Designing a nanobody against an Arm DNA-binding domain-containing protein

The target is an Arm DNA-binding domain-containing protein from Pseudomonadota: MLTDKRAKALKPTDKPVFDSKVTGLLLTPIKAGCKWILRFTSPVTRKRRDAGLGTYPEISIAEVRDKALAMRKLIDNGEDPIYQRHRDREVAAVAAAALTFEKAARQVHEELKPGWKNEKHAAQ

The starting nanobody, numbered sequentially along its chain: QVQLVESGGGLVQAEGSLRLSCLVSGDIFRKLLWGWYRQAPGKQREFVARIIVEDDIEYADSVRGRFTISKDNSKKTLYLQMGSLQPEDTAVYYCRLITYDDYWGQGTQVTVSS

Co-folded model of the target and the binder:
């Protein structure tokens, strides 16, 4: 049974601990702590894949079970969560770049405003 | 970049009500889980209420019948209507969104006085 007591006792040389409540969810020791992994068979490639879900205790046992269950629903519907993670990050990166461009354009406009207005007679 | 901003927290008397909001900024491809968690001082963060996929709603036993989760996709906003509030509901309330990445808001304080 995966518990906080067991998770805190894991050493770098220990084998991964599988969760009893979420199929394929495991905690594995790493150099500086423990990493959450969802191990699944990809419905796209039919090969085993490991999706990283974060670290213990930054993400608790209860919190990672919620995430793993959400990803299991995706897998059960024939989708691969690793591909969808890449898509979501691409969408976020595009949105961030657009916001940065918008902020830069607004700042250039503001820097030009005082000079332009002073040269053209301020109407108010 | 996806960001979640909670609002609507505050100080309320026992048996009172509050409505929390969580606004998502950024473009979201797919929402797998969108929900509320809370953390009381000295305790671990715990699940409160969530919407899984489209309409599968789950509540923690401690809030079932008192809290109602809902969403407005056009406003990119998740809500938590909290009724019959008790002092043990005092916590920082966090919005969480799982696409295939895990996003958390900064939290909003709810304090229920006796």
């Amino acid at each position: 049974m995966l518990t906080d007591k067991r998770a805190k006792a894991l050493k770098p040389t220990d084998k991964p601990v599988f969760d009893s409540k979420v199929t394929g969810l495991l905690l594995t020791p790493i150099k500086a702590g423990c990493k959450w992994i969802l191990r699944f068979t990809s419905p796209v490639t039919r090969k085993r894949r490991d999706a990283g879900l974060g670290t213990y205790p930054e993400i608790s046992i209860a919190e990672v079970r919620d995430k793993a269950l959400a990803m299991r629903k995706l897998i059960d519907n024939g989708e691969d969560p690793i591909y969808q993670r890449h898509r979501d990050r691409e969408v976020a990166a595009v949105a961030a770049a657009a916001l940065t461009f918008e902020k830069a354009a607004r700042q250039v406009h503001e820097e030009l405003k005082p000079g332009w207005k002073n040269e053209k007679h301020a109407a108010q | 970049q996806v960001q979640l901003v909670e609002s609507g927290g505050g100080l309320v008397q026992a048996e009172g009500s509050l409505r929390l909001s969580c606004l998502v900024s950024g473009d979201i491809f797919r929402k797998l889980l969108w929900g509320w968690y809370r953390q009381a001082p000295g305790k671990q963060r715990e699940f409160v209420a969530r919407i899984i996929v489209e309409d599968d709603i789950e509540y923690a036993d401690s809030v079932r019948g008192r809290f109602t989760i809902s969403k407005d996709n056009s406003k990119k906003t998740l809500y938590l209507q909290m009724g019959s509030l008790q002092p043990e509901d005092t916590a920082v309330y966090y919005c969480r969104l799982i696409t295939y990445d895990d996003y958390w808001g900064q939290g909003t304080q709810v304090t229920v006085s006796s």

All structures and binding outcomes here are computed predictions, not measurements.

What happens if we swap the binder's leucine 33 to phenylalanine and valine 53 to tyrosine? Leu33, in CDR1, rests against the target's Asp66, while Val53, in CDR2, grazes its Lys73.

Prediction: The pair is expected to improve binding and becomes the working design. Phe33 adds the target's Ala70, and Tyr53 lies against Lys73 and Leu74 and hydrogen-bonds to Asn77. The larger rings probably cover this helix better, although binder Arg50 loses its salt bridge to Asp66.

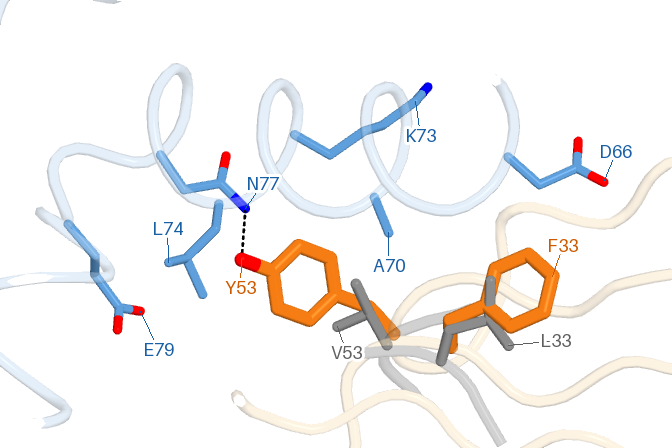
Leucine 33 to phenylalanine and valine 53 to tyrosine, with old side chains gray, new ones orange and target residues, including Asp66, Ala70, Lys73 and Asn77, blue. Throughout, dashed lines are the polar contacts of just the one model drawn; the text follows the consensus of the predictions, so the two can differ.

How does the binder fare with phenylalanine 33 to isoleucine and tyrosine 100 to phenylalanine? Phe33 covers the target's Asp66 and Ala70, and Tyr100, in CDR3, meets its Leu74, Pro81, Gln84 and Arg85.

Prediction: This variant underperforms badly in silico and is dropped. The binder shifts, Ile33 keeps only Ala70, and Phe100 moves toward the target's Ala51, Leu53, Met71 and Ile82. Branching close to the backbone may suit position 33 poorly.

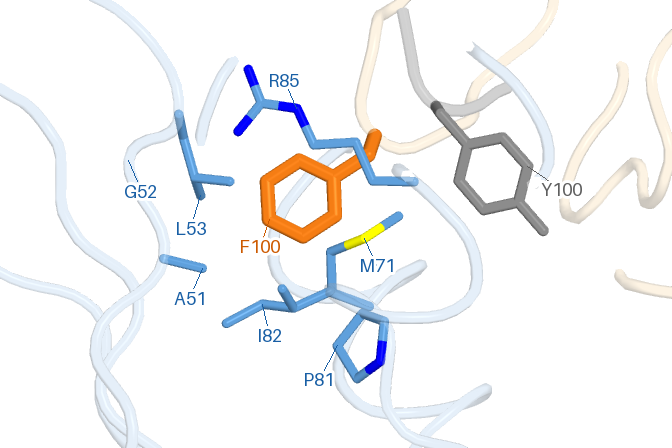
Tyrosine 100 to phenylalanine, with target Ala51, Met71, Pro81 and Arg85.

What about tyrosine 100 to phenylalanine with phenylalanine 33 to leucine instead? The same contacts are at stake.

Prediction: The swaps are predicted to impair binding, so the working design stands. Leu33 holds the target's Asp66 and Ala70, and Phe100 touches its Met71, Pro81 and Arg85. The setback is smaller than the last, suggesting that leucine fits position 33 better than isoleucine when paired with Phe100.

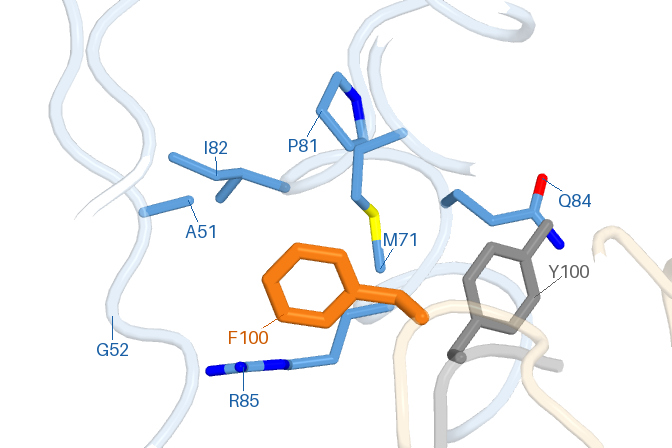
Tyrosine 100 to phenylalanine, with target Met71, Pro81, Gln84 and Arg85.

The next step takes leucine 32 to glycine and arginine 96 to tyrosine; what follows? The binder's Leu32 sits against the target's Ala70, Met71 and Leu74. Arg96, in CDR3, leans on target Glu63 and hydrogen-bonds to its backbone.

Prediction: Modelled binding is greatly impaired, with no reliable placement for the binder, and neither swap is kept. Glycine removes a hydrophobic side chain and tyrosine removes a positive charge beside an acid, so either could be responsible.

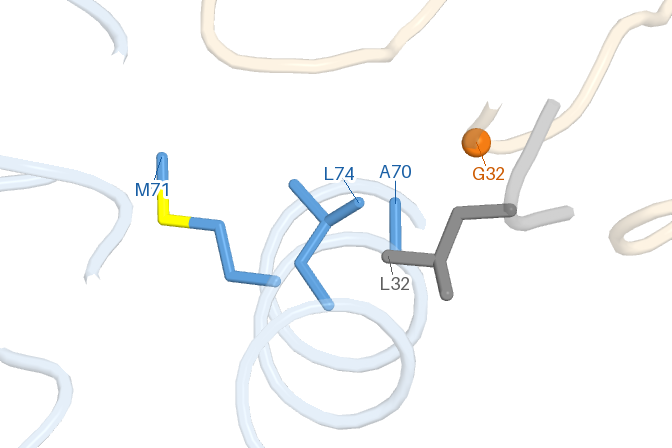
Leucine 32 to glycine, with target Ala70, Met71 and Leu74.

What comes of tyrosine 100 to glutamate and aspartate 101 to tyrosine? The binder's Tyr100 lies across the target's Leu74, Pro81, Gln84 and Arg85, and Asp101 forms a salt bridge with Arg85.

Prediction: Computed binding is about unchanged, and the working design stays. Glu100 rests against the target's Arg85 and Arg89, while Tyr101 only brushes Arg89. New salt bridges, from binder Arg30 to target Asp88 and binder Asp102 to target Lys67, may offset the losses.

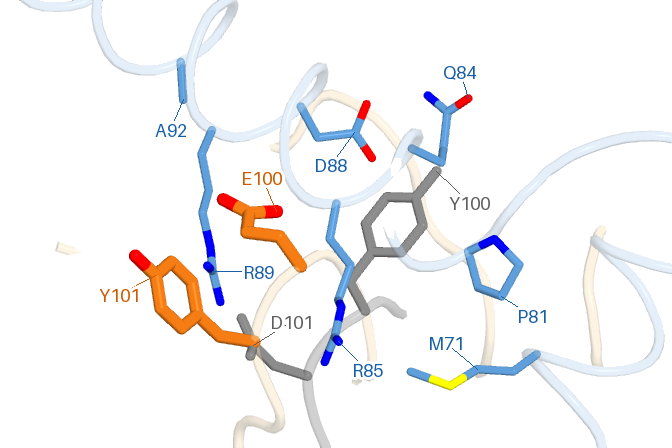
Tyrosine 100 to glutamate and aspartate 101 to tyrosine, with target Arg85, Asp88 and Arg89.

How about phenylalanine 29 to lysine and tyrosine 100 to glycine? The binder's Phe29, in CDR1, skims the target's Asp88, while Tyr100 occupies its patch around Pro81.

Prediction: The pair underperforms by a wide margin in silico and is discarded. The binder docks differently, with Lys29 finding no lasting partner and Gly100 just reaching target Lys73. Glycine offers no side chain and loosens the loop, which may explain the move.

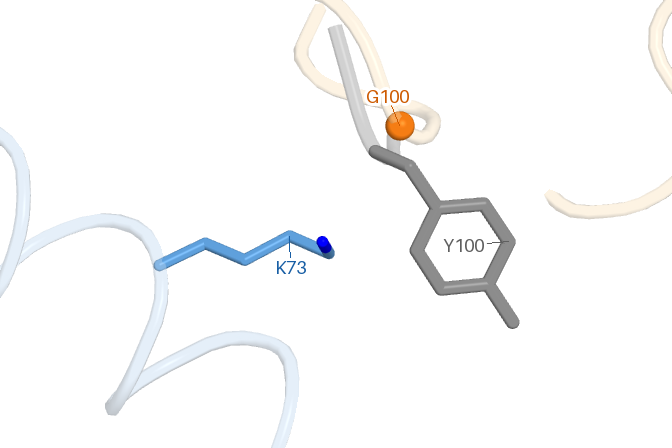
Tyrosine 100 to glycine, with the designs overlaid and target Lys73 drawn.

What do isoleucine 28 to valine and isoleucine 52 to glutamate do? The binder's Ile28, in CDR1, has no consistent contact, and Ile52, in CDR2, touches the target's Leu69 and Lys73.

Prediction: Together they outperform the working design in silico and replace it. Val28 stays clear of the target, while Glu52 takes over the salt bridge to Lys73 from binder Asp56. Phe33 now reaches Leu69 and Lys73, and Arg50 regains target Asp66. Charge pairing is a plausible cause, though Glu52 is not tested alone.

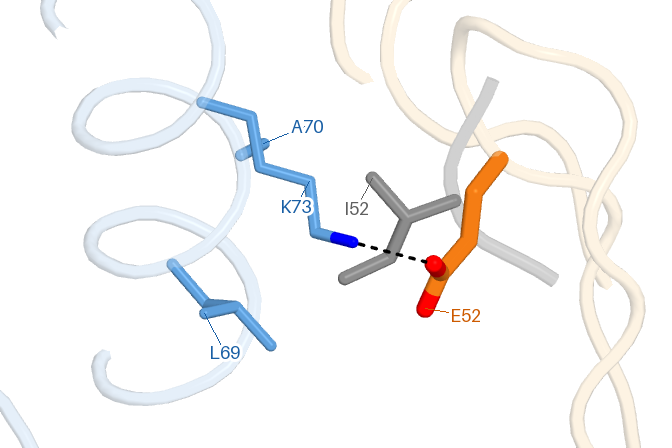
Isoleucine 52 to glutamate, with target Leu69, Ala70 and Lys73.

Where do phenylalanine 29 to valine and arginine 96 to serine lead? The binder's Phe29 now touches the target's Val91, and Arg96 still holds its Glu63.

Prediction: A large loss of binding is predicted, without a credible docked position, so both are rejected. Serine is short and neutral and probably cannot replace arginine, though the smaller Val29 may contribute.

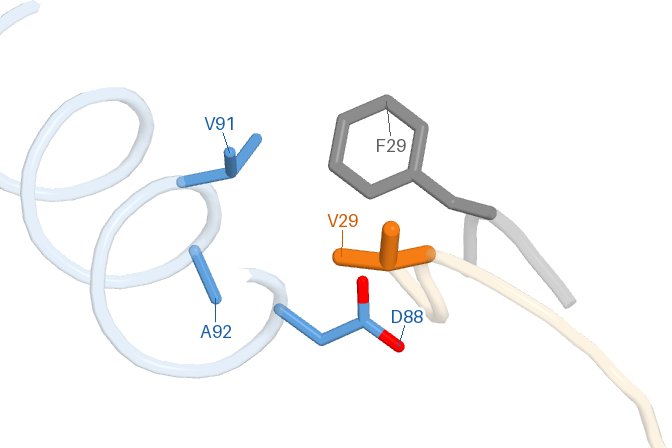
Phenylalanine 29 to valine, with target Asp88, Val91 and Ala92.

What if arginine 30 goes to tyrosine and tyrosine 53 to asparagine? The binder's Arg30, in CDR1, forms a salt bridge with the target's Glu79, and Tyr53 now only skims Asn77 and Glu79.

Prediction: These swaps sharply impair modelled binding and are set aside. Tyr30 merely grazes target Asp88, Asn53 has no stable contact, and binder Leu32 and Phe33 each lose some packing. The missing charge pair is a likely contributor.

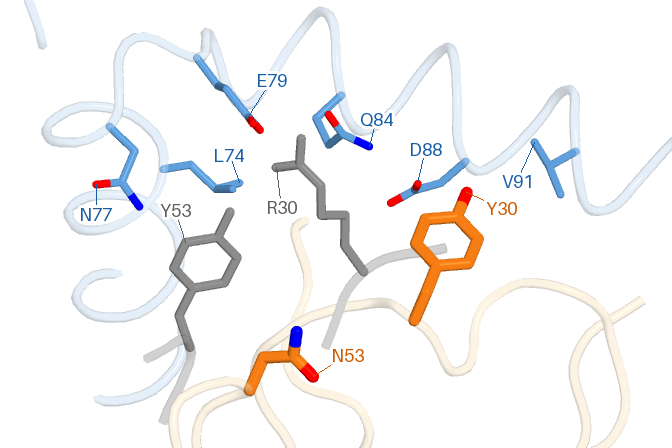
Arginine 30 to tyrosine and tyrosine 53 to asparagine, with target Asn77, Glu79 and Asp88.

How does CDR3 respond to arginine 96 to tyrosine and tyrosine 100 to asparagine? Arg96 engages the target's Glu63, and Tyr100 its Pro81, Gln84 and Arg85.

Prediction: The variant heavily underperforms in silico, yields no dependable complex and is dropped. Glutamate was tolerated at position 100 alongside Tyr101, so suspicion falls more on losing Arg96, without clearing Asn100.

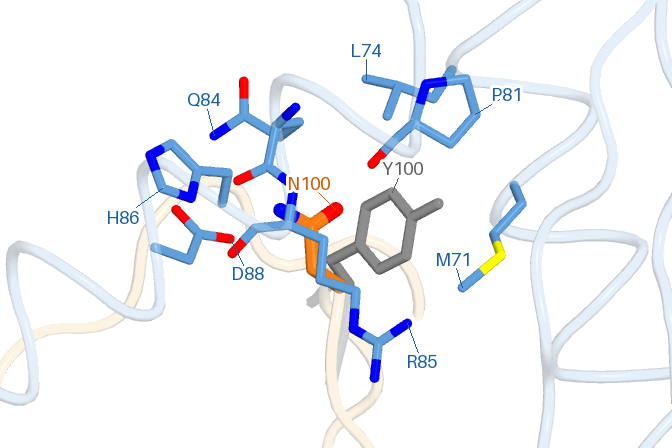
Tyrosine 100 to asparagine, with the designs overlaid and target Pro81, Gln84 and Arg85 drawn.

What follows from phenylalanine 33 to valine and arginine 50 to glutamate? The binder's Phe33 spans the target's Asp66, Leu69, Ala70 and Lys73, and Arg50, in CDR2, pairs with Asp66.

Prediction: Binding is predicted to suffer greatly, with the binder's position left uncertain, and the working design stands. Valine probably covers too little helix, and Glu50 would put a negative charge beside Asp66.

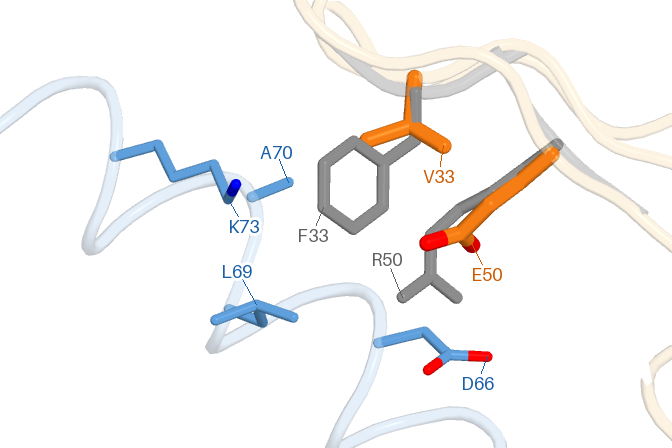
Phenylalanine 33 to valine and arginine 50 to glutamate, overlaid on the working design near target Asp66, Leu69, Ala70 and Lys73.

What is the effect of phenylalanine 29 to tyrosine and glutamate 58 to lysine? The binder's Phe29 rests on the target's Val91, while Glu58, in CDR2, has no regular partner.

Prediction: This step is predicted to improve binding and gives a new working design. Tyr29 lies along the target's Gln84, Arg87 and Asp88, with a backbone hydrogen bond to Asp88. Binder Thr99 also bonds to Asp88, while Asp101 loses target Arg85. Tyrosine may suit this polar stretch better, and any contribution from Lys58 is not explained by contacts.

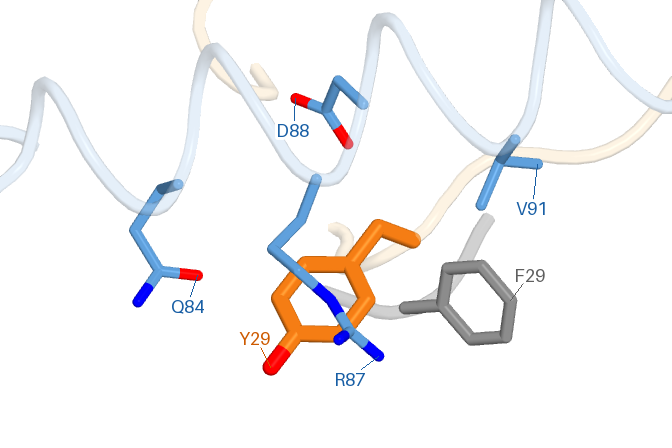
Phenylalanine 29 to tyrosine, with target Gln84, Arg87, Asp88 and Val91.

What about glutamate 54 to lysine and isoleucine 98 to methionine? The binder's Glu54, in CDR2, brushes the target's Asn77, and Ile98, in CDR3, presses against its Lys67.

Prediction: The pair falls far behind in silico and is not kept. Both new residues retain the old partners, but binder Phe33 loses target Leu69 and Lys73. The contacts hardly account for so large a drop.

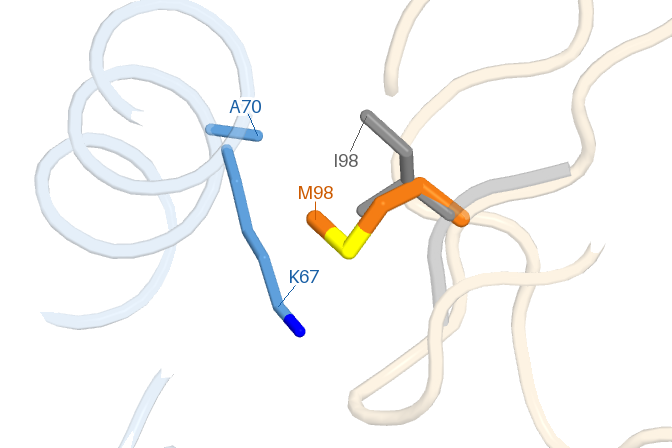
Isoleucine 98 to methionine, with the designs overlaid and target Lys67 and Ala70 drawn.

How do arginine 30 to tyrosine and arginine 96 to methionine play out? The binder's Arg30 pairs with the target's Glu79 and hydrogen-bonds to Gln84, while Arg96 holds Glu63.

Prediction: Computed binding is severely impaired, so neither is carried forward. The binder shifts, Tyr30 settles against target Leu74, Pro81 and Gln84, and Met96 makes no steady contact. The new packing apparently cannot replace the arginines' polar bonds.

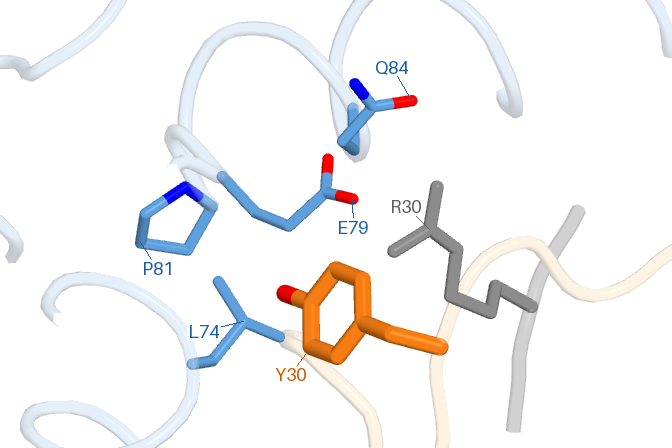
Arginine 30 to tyrosine, with target Leu74, Glu79, Pro81 and Gln84.

What happens with arginine 30 to proline and aspartate 101 to leucine? The binder's Arg30 engages the target's Glu79 and Gln84, and Asp101 now pairs with its Arg89.

Prediction: This version markedly underperforms in silico and is discarded. Pro30 just grazes target Leu74, Leu101 leans on Arg85 and Arg89, and binder Tyr29 loses Arg87 and Asp88. Beyond the lost salt bridges, proline may distort CDR1.

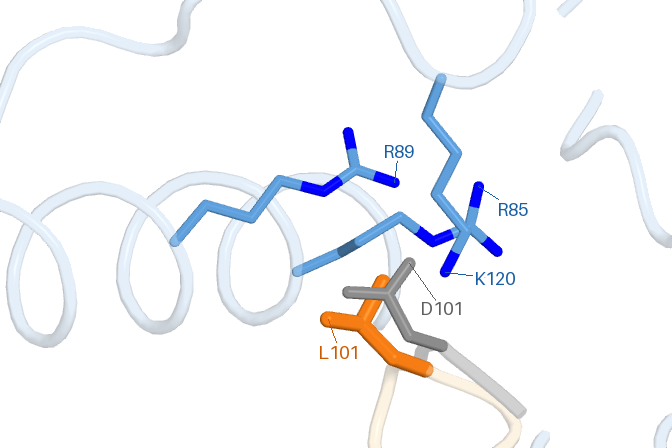
Aspartate 101 to leucine, with target Arg85, Arg89 and Lys120.

And what of tyrosine 29 to glutamine and arginine 50 to asparagine? The binder's Tyr29 lines the target's Gln84, Arg87 and Asp88, and Arg50 pairs with its Asp66.

Prediction: The swaps are expected to impair binding substantially, and the working design stays. Neither new residue keeps a contact, and binder Phe33 loses target Leu69, Ala70 and Lys73. Removing the ring and the charge together probably loosens the fit.

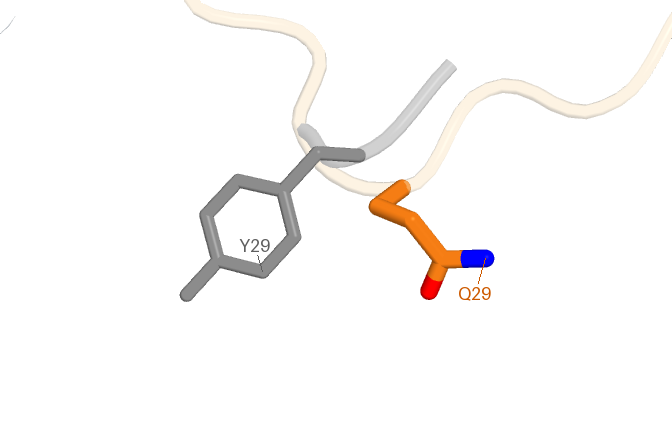
Tyrosine 29 to glutamine, with the designs overlaid and no target residue near enough to draw.

The best design overall carries Val28, Tyr29, Phe33, Glu52, Tyr53 and Lys58. It far outperforms the start in silico, with a confidently predicted interface: QVQLVESGGGLVQAEGSLRLSCLVSGDVYRKLFWGWYRQAPGKQREFVARIEYEDDIKYADSVRGRFTISKDNSKKTLYLQMGSLQPEDTAVYYCRLITYDDYWGQGTQVTVSS

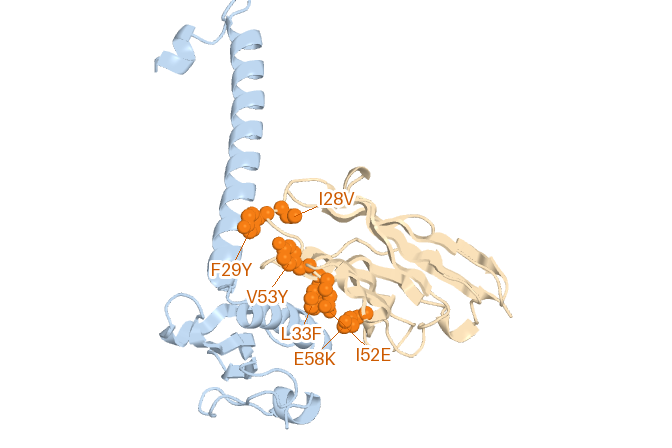
The final complex, with the target pale blue, the binder pale orange and side chains that differ from the start as orange spheres.

The predictions favor a hydrophobic center on the binder, with Leu32 and an aromatic Phe33 covering the target's helix from Asp66 to Leu74. Around it they favor complementary charges: binder Arg45 and Arg96 at target Glu63, Arg50 at Asp66, Arg30 at Glu79 and Glu52 at Lys73. Tyrosine suits position 29, against target Gln84, Arg87 and Asp88. Binder Ile98 meets target Lys67, and Tyr100 reaches Met71, Pro81 and Arg85, although Glu100 with Tyr101 does about as well in an earlier design.

The predictions argue against replacing the binder's Arg30, Arg50 or Arg96, putting valine or isoleucine at 33, or putting glycine at 32 or 100. Every swap came with a partner, so these preferences for individual positions remain inferences.